A loop histidine, flanked by a serine and a threonine, marked the site where a nanobody was modelled against MazF, a toxin of the MazE/MazF system from Euryarchaeota. Nothing here was measured: all structures and binding effects were predicted by computation.

Target: MTRGDIWLVDLTDAKGHEQRGTRPAIVVGGANGLTLVVPLTSTMSSARFSHTCIISPTRHNGLDVDSVALVFQIVALDRARFRHRIGAVGEPHRLAIVALIRDLLGLD

Starting nanobody: EVQLVESGGGLVQPGGSLRLSCAASGFTFSKSVMSWVRQAPGKGLEWIGRIYRSGITQYNPSLKSLVTISRDNSKNTLYLQMNSLRAEDTATYYCAREELILEPIILFQGKQKIYWGQGTTVTVSS

Predicted complex (target, then binder):
């Protein structure tokens, strides 16, 4: 797994309910056996929230529809949650996402 | 107490340009995410765009060629530049502060608290 890769991942809901749905997610980092990801949604109204970024389909990112990267939902996941790689974001989107992560963390 | 006071609205002809200002007080403006939202008569709120503390901007895709958001942290002032105005841009324009509220422990399950200005009215008419 490399920064900028998009994988289908299993996510659980906040109430301890295990959701069996897979979602695309962008790999942004990792340490100590965990991989840090930004989940994607096809719910385009999410783009109105701060710390989000629209990602359109490209030949290389494996997306079928316009998606919103939910940077404010950044999460570290165990490798067991990663199904398969579908592609990668280009450098402009990767850099935009990193800038939003810096802002989320209060970094200059 | 958070205060946001918009100014610069008025009557403008189609094709014209206008710059709105928002004077901010009661919070640390330079560390805040700020946004513009508008409401046309009889319609719902339409998000225009936002500017992050770093100066990065994001725009509603349908408006991005028509507007520019900027900030002057030394004056605690947010700006909206609008160009090539049309009758459908007639609306009340609101300045807003977006405060991210993080849940404490498990995930960035943030919520947005929005502090609104009073609004300034822009009318685009011949």
């Amino acid at each position: 797994m490399t920064r900028g890769d998009i994988w289908l991942v299993d996510l659980t809901d906040a109430k301890g309910h295990e959701q069996r749905g897979t979602r695309p997610a962008i790999v942004v980092g990792g340490a100590n056996g965990l991989t840090l990801v930004v989940p994607l949604t096809s719910t385009m109204s999410s783009a109105r929230f701060s710390h989000t970024c629209i990602i359109s389909p490209t030949r290389h990112n494996g997306l079928d529809v316009d998606s919103v990267a939910l940077v404010f939902q950044i999460v570290a996941l165990d490798r067991a949650r990663f199904r398969h790689r579908i592609g990668a974001v280009g450098e402009p989107h990767r850099l935009a996402i990193v800038a939003l992560i810096r802002d989320l963390l209060g970094l200059d | 107490e958070v205060q946001l006071v918009e100014s610069g609205g008025g009557l403008v002809q189609p094709g014209g340009s206008l710059r709105l200002s928002c004077a901010a007080s009661g919070f640390t403006f330079s560390k805040s995410v700020m946004s513009w939202v508008r409401q046309a008569p009889g319609k719902g709120l339409e998000w225009i765009g936002r500017i992050y503390r770093s100066g990065i901007t994001q725009y509603n895709p349908s408006l991005k060629s028509l507007v520019t958001i900027s900030r002057d942290n030394s004056k605690n002032t947010l700006y909206l530049q609008m160009n090539s105005l049309r009758a459908e841009d007639t609306a009340t324009y609101y300045c807003a502060r977006e405060e991210l509220i993080l849940e404490p422990i498990i995930l960035f399950q943030g919520k947005q608290k929005i502090y609104w200005g009073q609004g300034t009215t822009v009318t685009v008419s011949s």

Numbering runs sequentially along each chain, not by an antibody scheme. The histidine, target H51, lay against binder Y52 in CDR2. The starting design served as the first running best.

## Trial 1: Positions 50 and 58

It was through R50I+Q58H that the binder was first modified, and its predicted affinity fell sharply. In CDR2, R50 had hydrogen-bonded to the backbone of target R48 and F49, and Q58 to that of target T52. The variant could not be placed reliably, perhaps because those bonds were disrupted.

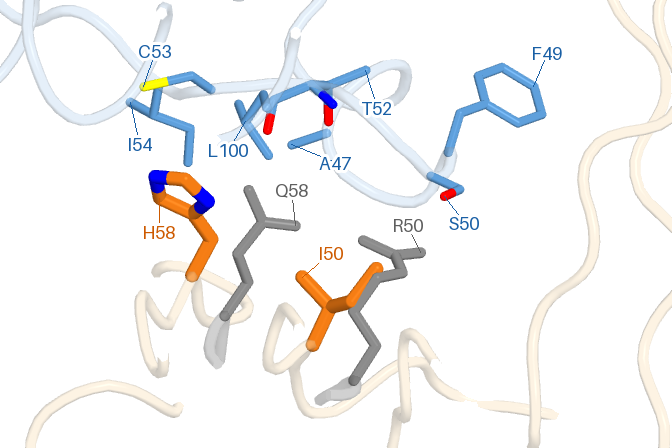
R50I+Q58H, with old side chains gray, new ones orange and target residues, including F49, S50 and T52, blue. Each close-up shows one of several predicted models, with close polar atoms joined by dashes; the text counts only contacts that most of the models share.

## Trial 2: Position 56

Under I56F, predicted binding was better. In CDR2, isoleucine had only grazed target A99, whereas phenylalanine rested against target A96, A99 and L100. The broad ring probably covered this nonpolar helix face more fully. Binder R53 also switched its salt bridge from target D108 to D103. I56F joined the running best.

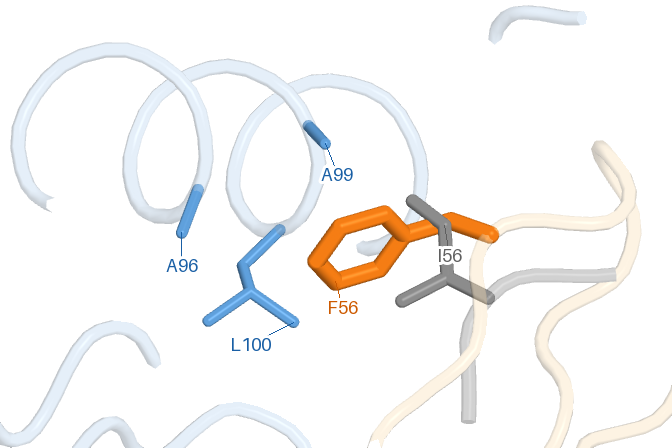
I56F beside target A96, A99 and L100.

## Trial 3: Position 58

I'd call Q58T a heavy loser for predicted binding. The hydrogen bond to the backbone of target T52 disappeared, and new contacts elsewhere did not compensate. Threonine is polar too, but was probably too short to reach.

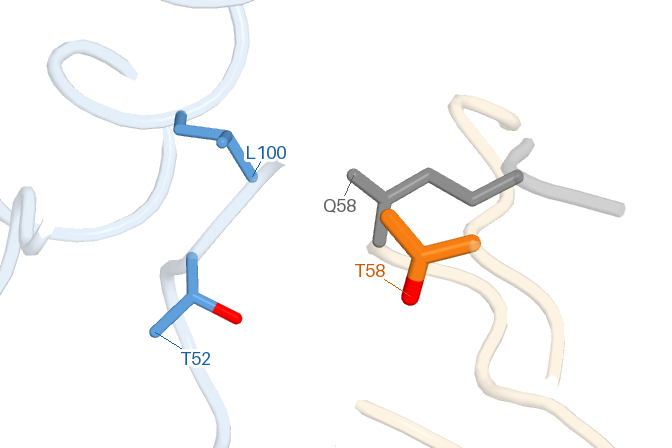
Q58T beside target T52 and L100.

## Trial 4: Positions 33 and 110

With V33L+G110L, modelled affinity fell. Both positions, in CDR1 and CDR3 respectively, still made only faint contact, but the binder shifted, and its R53 lost its bonds to target D103. The added bulk may have displaced it.

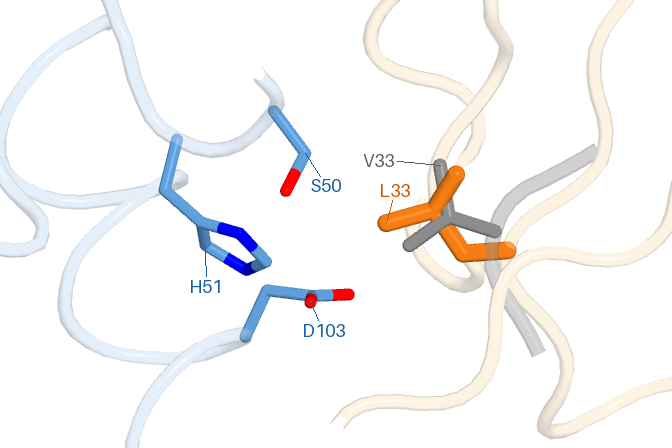
V33L beside target S50, H51 and D103.

## Trial 5: Positions 56 and 58

Under F56Y+Q58T, predicted binding was much worse. In a shifted pose, tyrosine traded target A99 for C53, while threonine again lost the bond to target T52. Since Q58T alone had been costly, the tyrosine could not be judged separately.

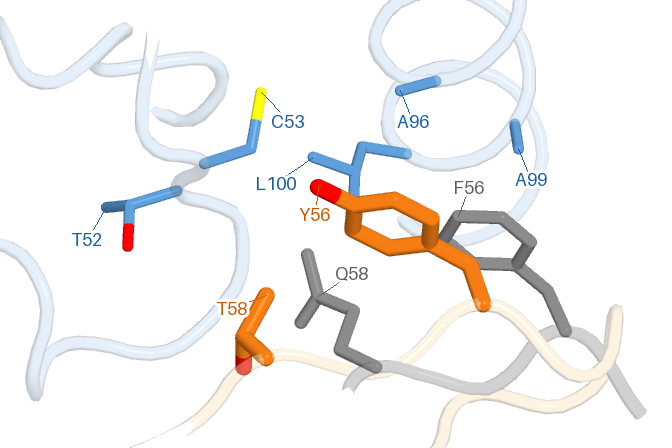
F56Y+Q58T beside target T52, C53, A96, A99 and L100.

## Trial 6: Position 112

Q112T came out a loser for predicted binding. This CDR3 glutamine had leaned on target F49 and hydrogen-bonded to the backbone of target S50. Threonine merely brushed F49, again suggesting that a polar group needed sufficient reach.

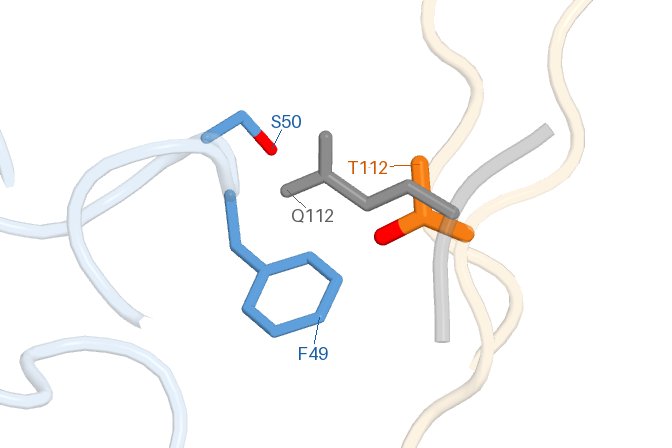
Q112T beside target F49 and S50.

## Trial 7: Positions 104 and 108

The binder was modified through P104G+F108L, and its predicted affinity held about steady. In CDR3, position 104 had no lasting contact either way, while position 108 exchanged target Q73 for the nonpolar F72 and L104, possibly an even trade. The pair was not kept.

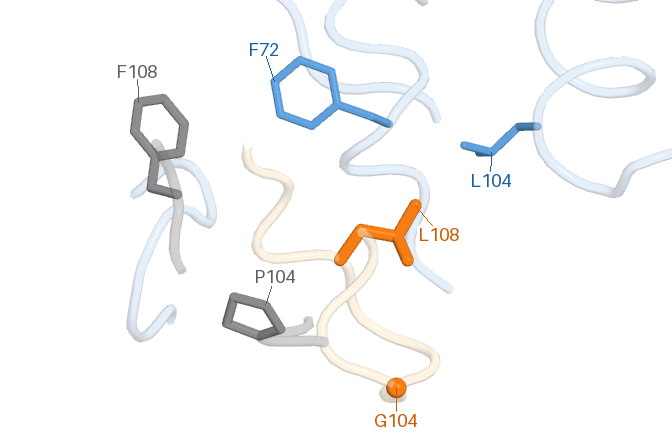
P104G+F108L with target F72 and L104, the old binder overlaid on the new pose.

## Trial 8: Positions 53 and 108

Under R53M+F108T, computed binding was far worse. Methionine retained the backbone hydrogen bond to target D103 but, being uncharged, lost the salt bridge. Threonine kept its backbone bond to target Q73 but no longer pressed against it. Either loss could have mattered.

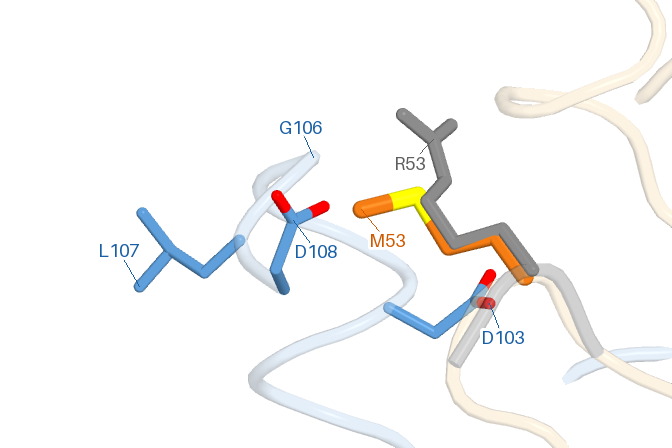
R53M beside target D103, G106, L107 and D108.

## Trial 9: Positions 106 and 110

I'd call I106N+G110A a winner for predicted binding. Binder position 106 made no persistent contact before or after. Alanine, however, nestled against target F49 and F72, which glycine had only skimmed. Its methyl group plausibly filled a space too small for the leucine tried earlier, though neither replacement was tested alone. Both entered the running best.

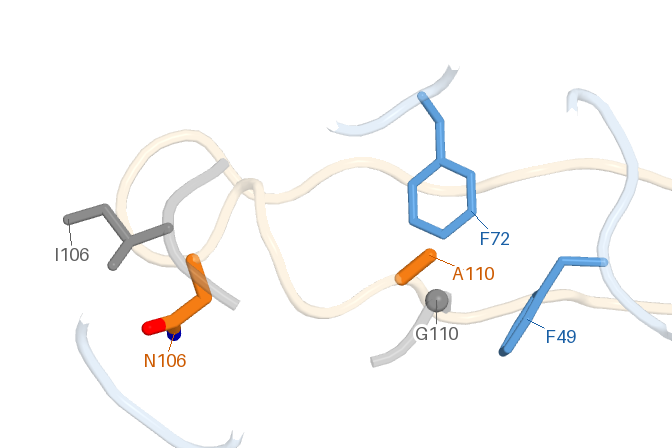
I106N+G110A with target F49 and F72.

## Trial 10: Positions 56 and 109

With F56M+Q109W, expected affinity dropped. Methionine held target A99 and L100 but missed A96, and tryptophan scarcely reached target Q73. Binder Q112 also lost hydrogen bonds to the target backbone, so the cost may have come from either loop.

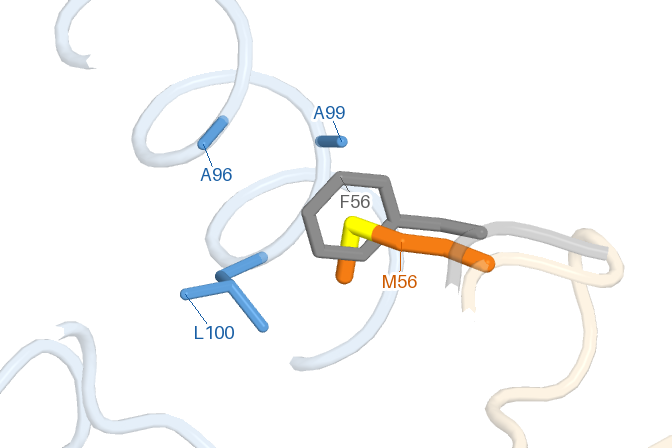
F56M beside target A96, A99 and L100.

## Trial 11: Position 108

Under F108L, predicted binding was essentially unaffected. Leucine preserved both the packing and the backbone hydrogen bond with target Q73, suggesting that this arrangement needed no aromatic ring. The running best retained F108.

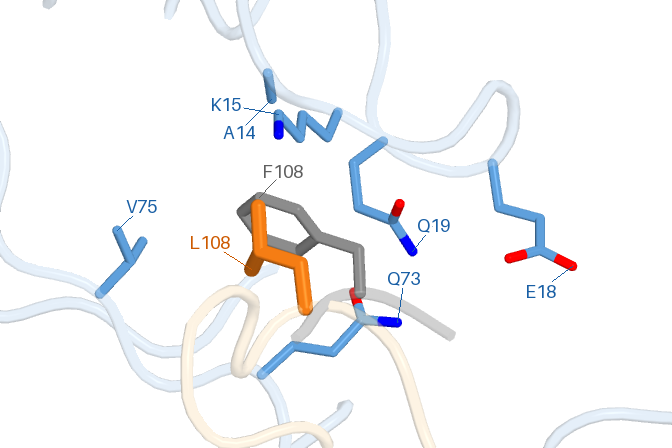
F108L among target residues including K15, E18 and Q73.

## Trial 12: Positions 54 and 56

S54A+F56I was a loser for modelled binding. Alanine gave up serine's faint contact with target D103, and isoleucine met only A99 on the target helix. Undoing the earlier gain at position 56 was the likelier cause.

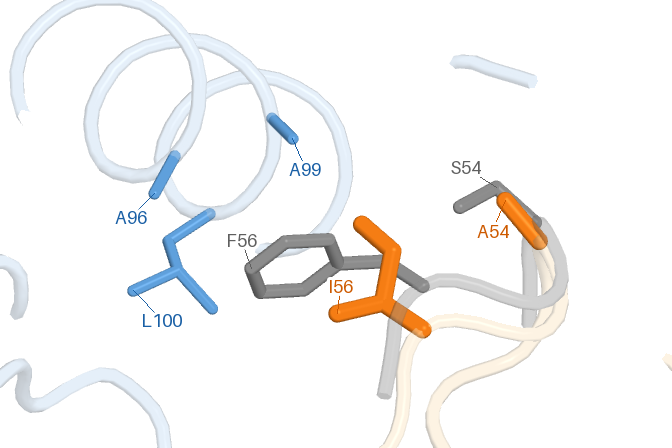
S54A+F56I with target A96, A99 and L100.

## Trial 13: Position 111

The binder was modified through K111M, and its predicted affinity fell steeply. This CDR3 lysine had hardly touched target F49, yet no dependable binding arrangement emerged without it. Its contacts did not explain the result.

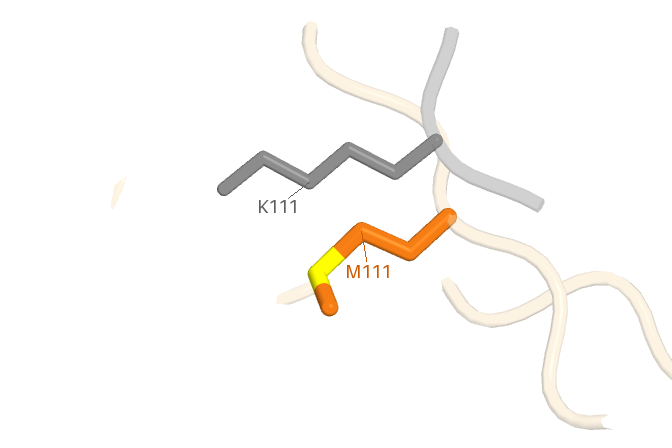
K111M, with no target residue near enough to draw.

## Trial 14: Positions 104 and 107

Under P104G+L107G, predicted binding was better. Binder position 104 still lacked a stable contact, and position 107 still only grazed target F72 and Q73. Glycines may have let CDR3 settle more comfortably, but the contacts offered no clear explanation. Both replacements joined the running best.

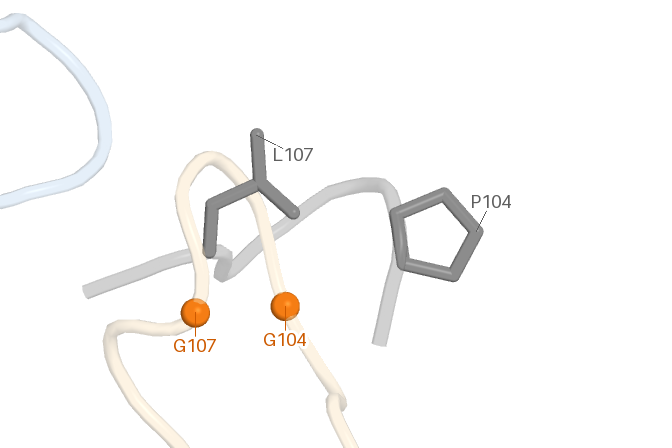
P104G+L107G, with no target residue within drawing range.

## Trial 15: Position 52

I'd call Y52N a major loser for predicted binding. Tyrosine had hydrogen-bonded to the backbone of target H51 while lying against target H51, L100 and D103. With asparagine, the binder had no convincing placement, probably because the small amide supplied neither the reach nor the surface of the ring.

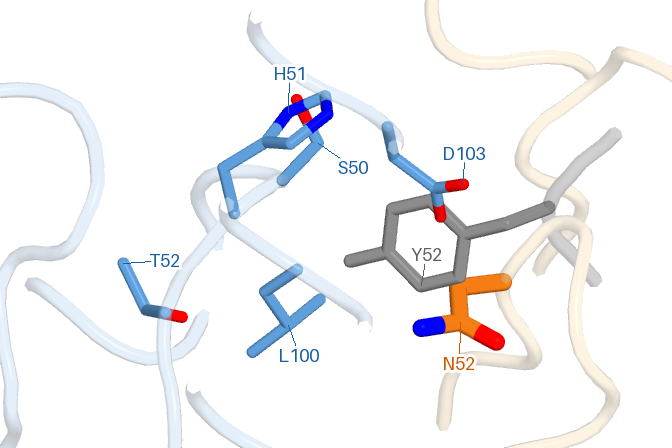
Y52N beside target H51, L100 and D103.

## Trial 16: Positions 98 and 111

With E98Y+K111T in CDR3, computed affinity plunged. Position 98 swapped a glancing contact with target S50 for one with R48, and threonine made no steady contact. Binder R53 lost its salt bridge to target D103, and binder F56 lost target A99. The harm may have been indirect, and again accompanied removal of the lysine.

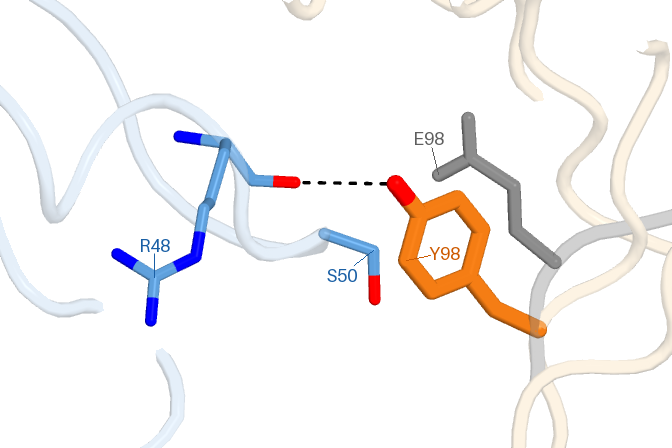
E98Y beside target R48 and S50.

## Trial 17: Positions 56 and 108

Under F56I+F108L, predicted binding was far worse. Isoleucine again gave up target A96 and L100. Binder F108 had by now moved against target G16, H17 and E18, whereas leucine only brushed target Q73. A once-neutral replacement may have become costly in the altered loop, though this pair could not establish that.

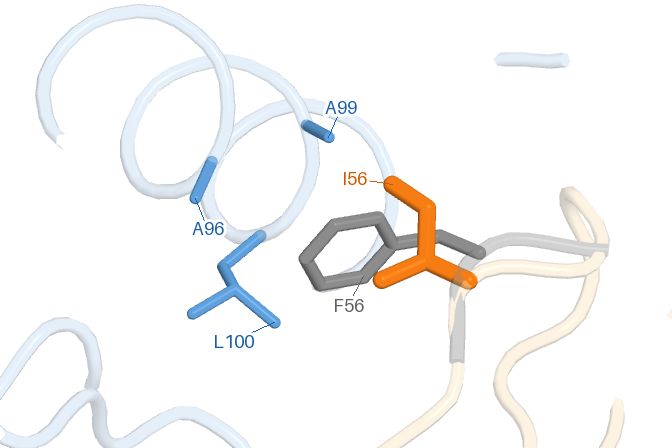
F56I beside target A96, A99 and L100.

## Trial 18: Positions 107 and 108

G107N+F108W was a heavy loser for predicted binding. Asparagine found no lasting partner, and tryptophan left the target's G16–E18 loop for its F72 and I74. Binder L102 lost its own contact with target F72, perhaps crowded out by the larger ring.

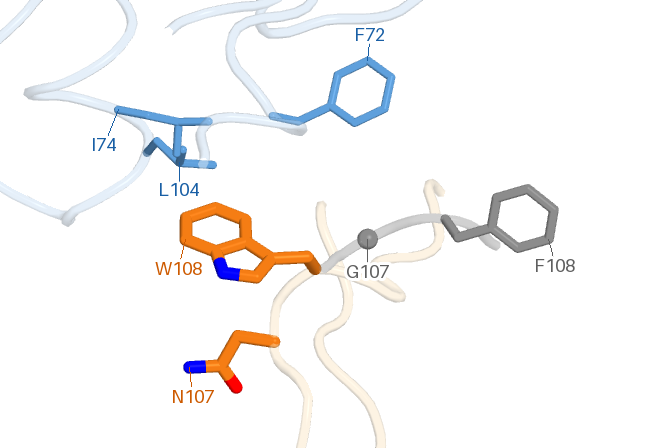
G107N+F108W with target F72, I74 and L104, the old binder overlaid on the new pose.

## The resulting design

The overall best came from trial 14 and carried I56F+P104G+I106N+L107G+G110A. It was predicted to bind far better than the start, with a confidently modelled interface.

Final nanobody: EVQLVESGGGLVQPGGSLRLSCAASGFTFSKSVMSWVRQAPGKGLEWIGRIYRSGFTQYNPSLKSLVTISRDNSKNTLYLQMNSLRAEDTATYYCAREELILEGINGFQAKQKIYWGQGTTVTVSS

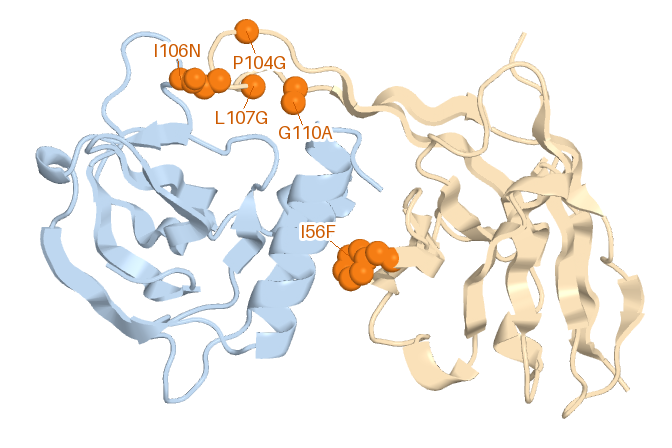
The final complex, with the target pale blue, the binder pale orange and side chains changed from the start as orange spheres.

## What the predictions favored

In CDR2, the predictions favored aromatic rings: Y52 against target H51, and F56 across the helix face of target A96, A99 and L100. Around them they favored long polar side chains, with Q58 reaching the backbone of target T52. Binder R50 bonded to the backbone of target R48, and binder R53 paired with acidic target D103 and D108, although neither arginine was replaced alone.

In CDR3, the favored design set nonpolar L100, L102 and a small A110 against target F72, F108 against the target's G16–E18 loop, and Q112 within hydrogen-bonding reach of target S50. It also had glycines at 104 and 107 and retained K111, for reasons the contacts left open.

The predictions argued against shortening binder Q58 or Q112, removing the rings at 52 or 56, and losing K111. More tentatively, since the evidence came from paired replacements, they discouraged neutralizing the CDR2 arginines or adding large side chains at binder positions 33, 108 and 110.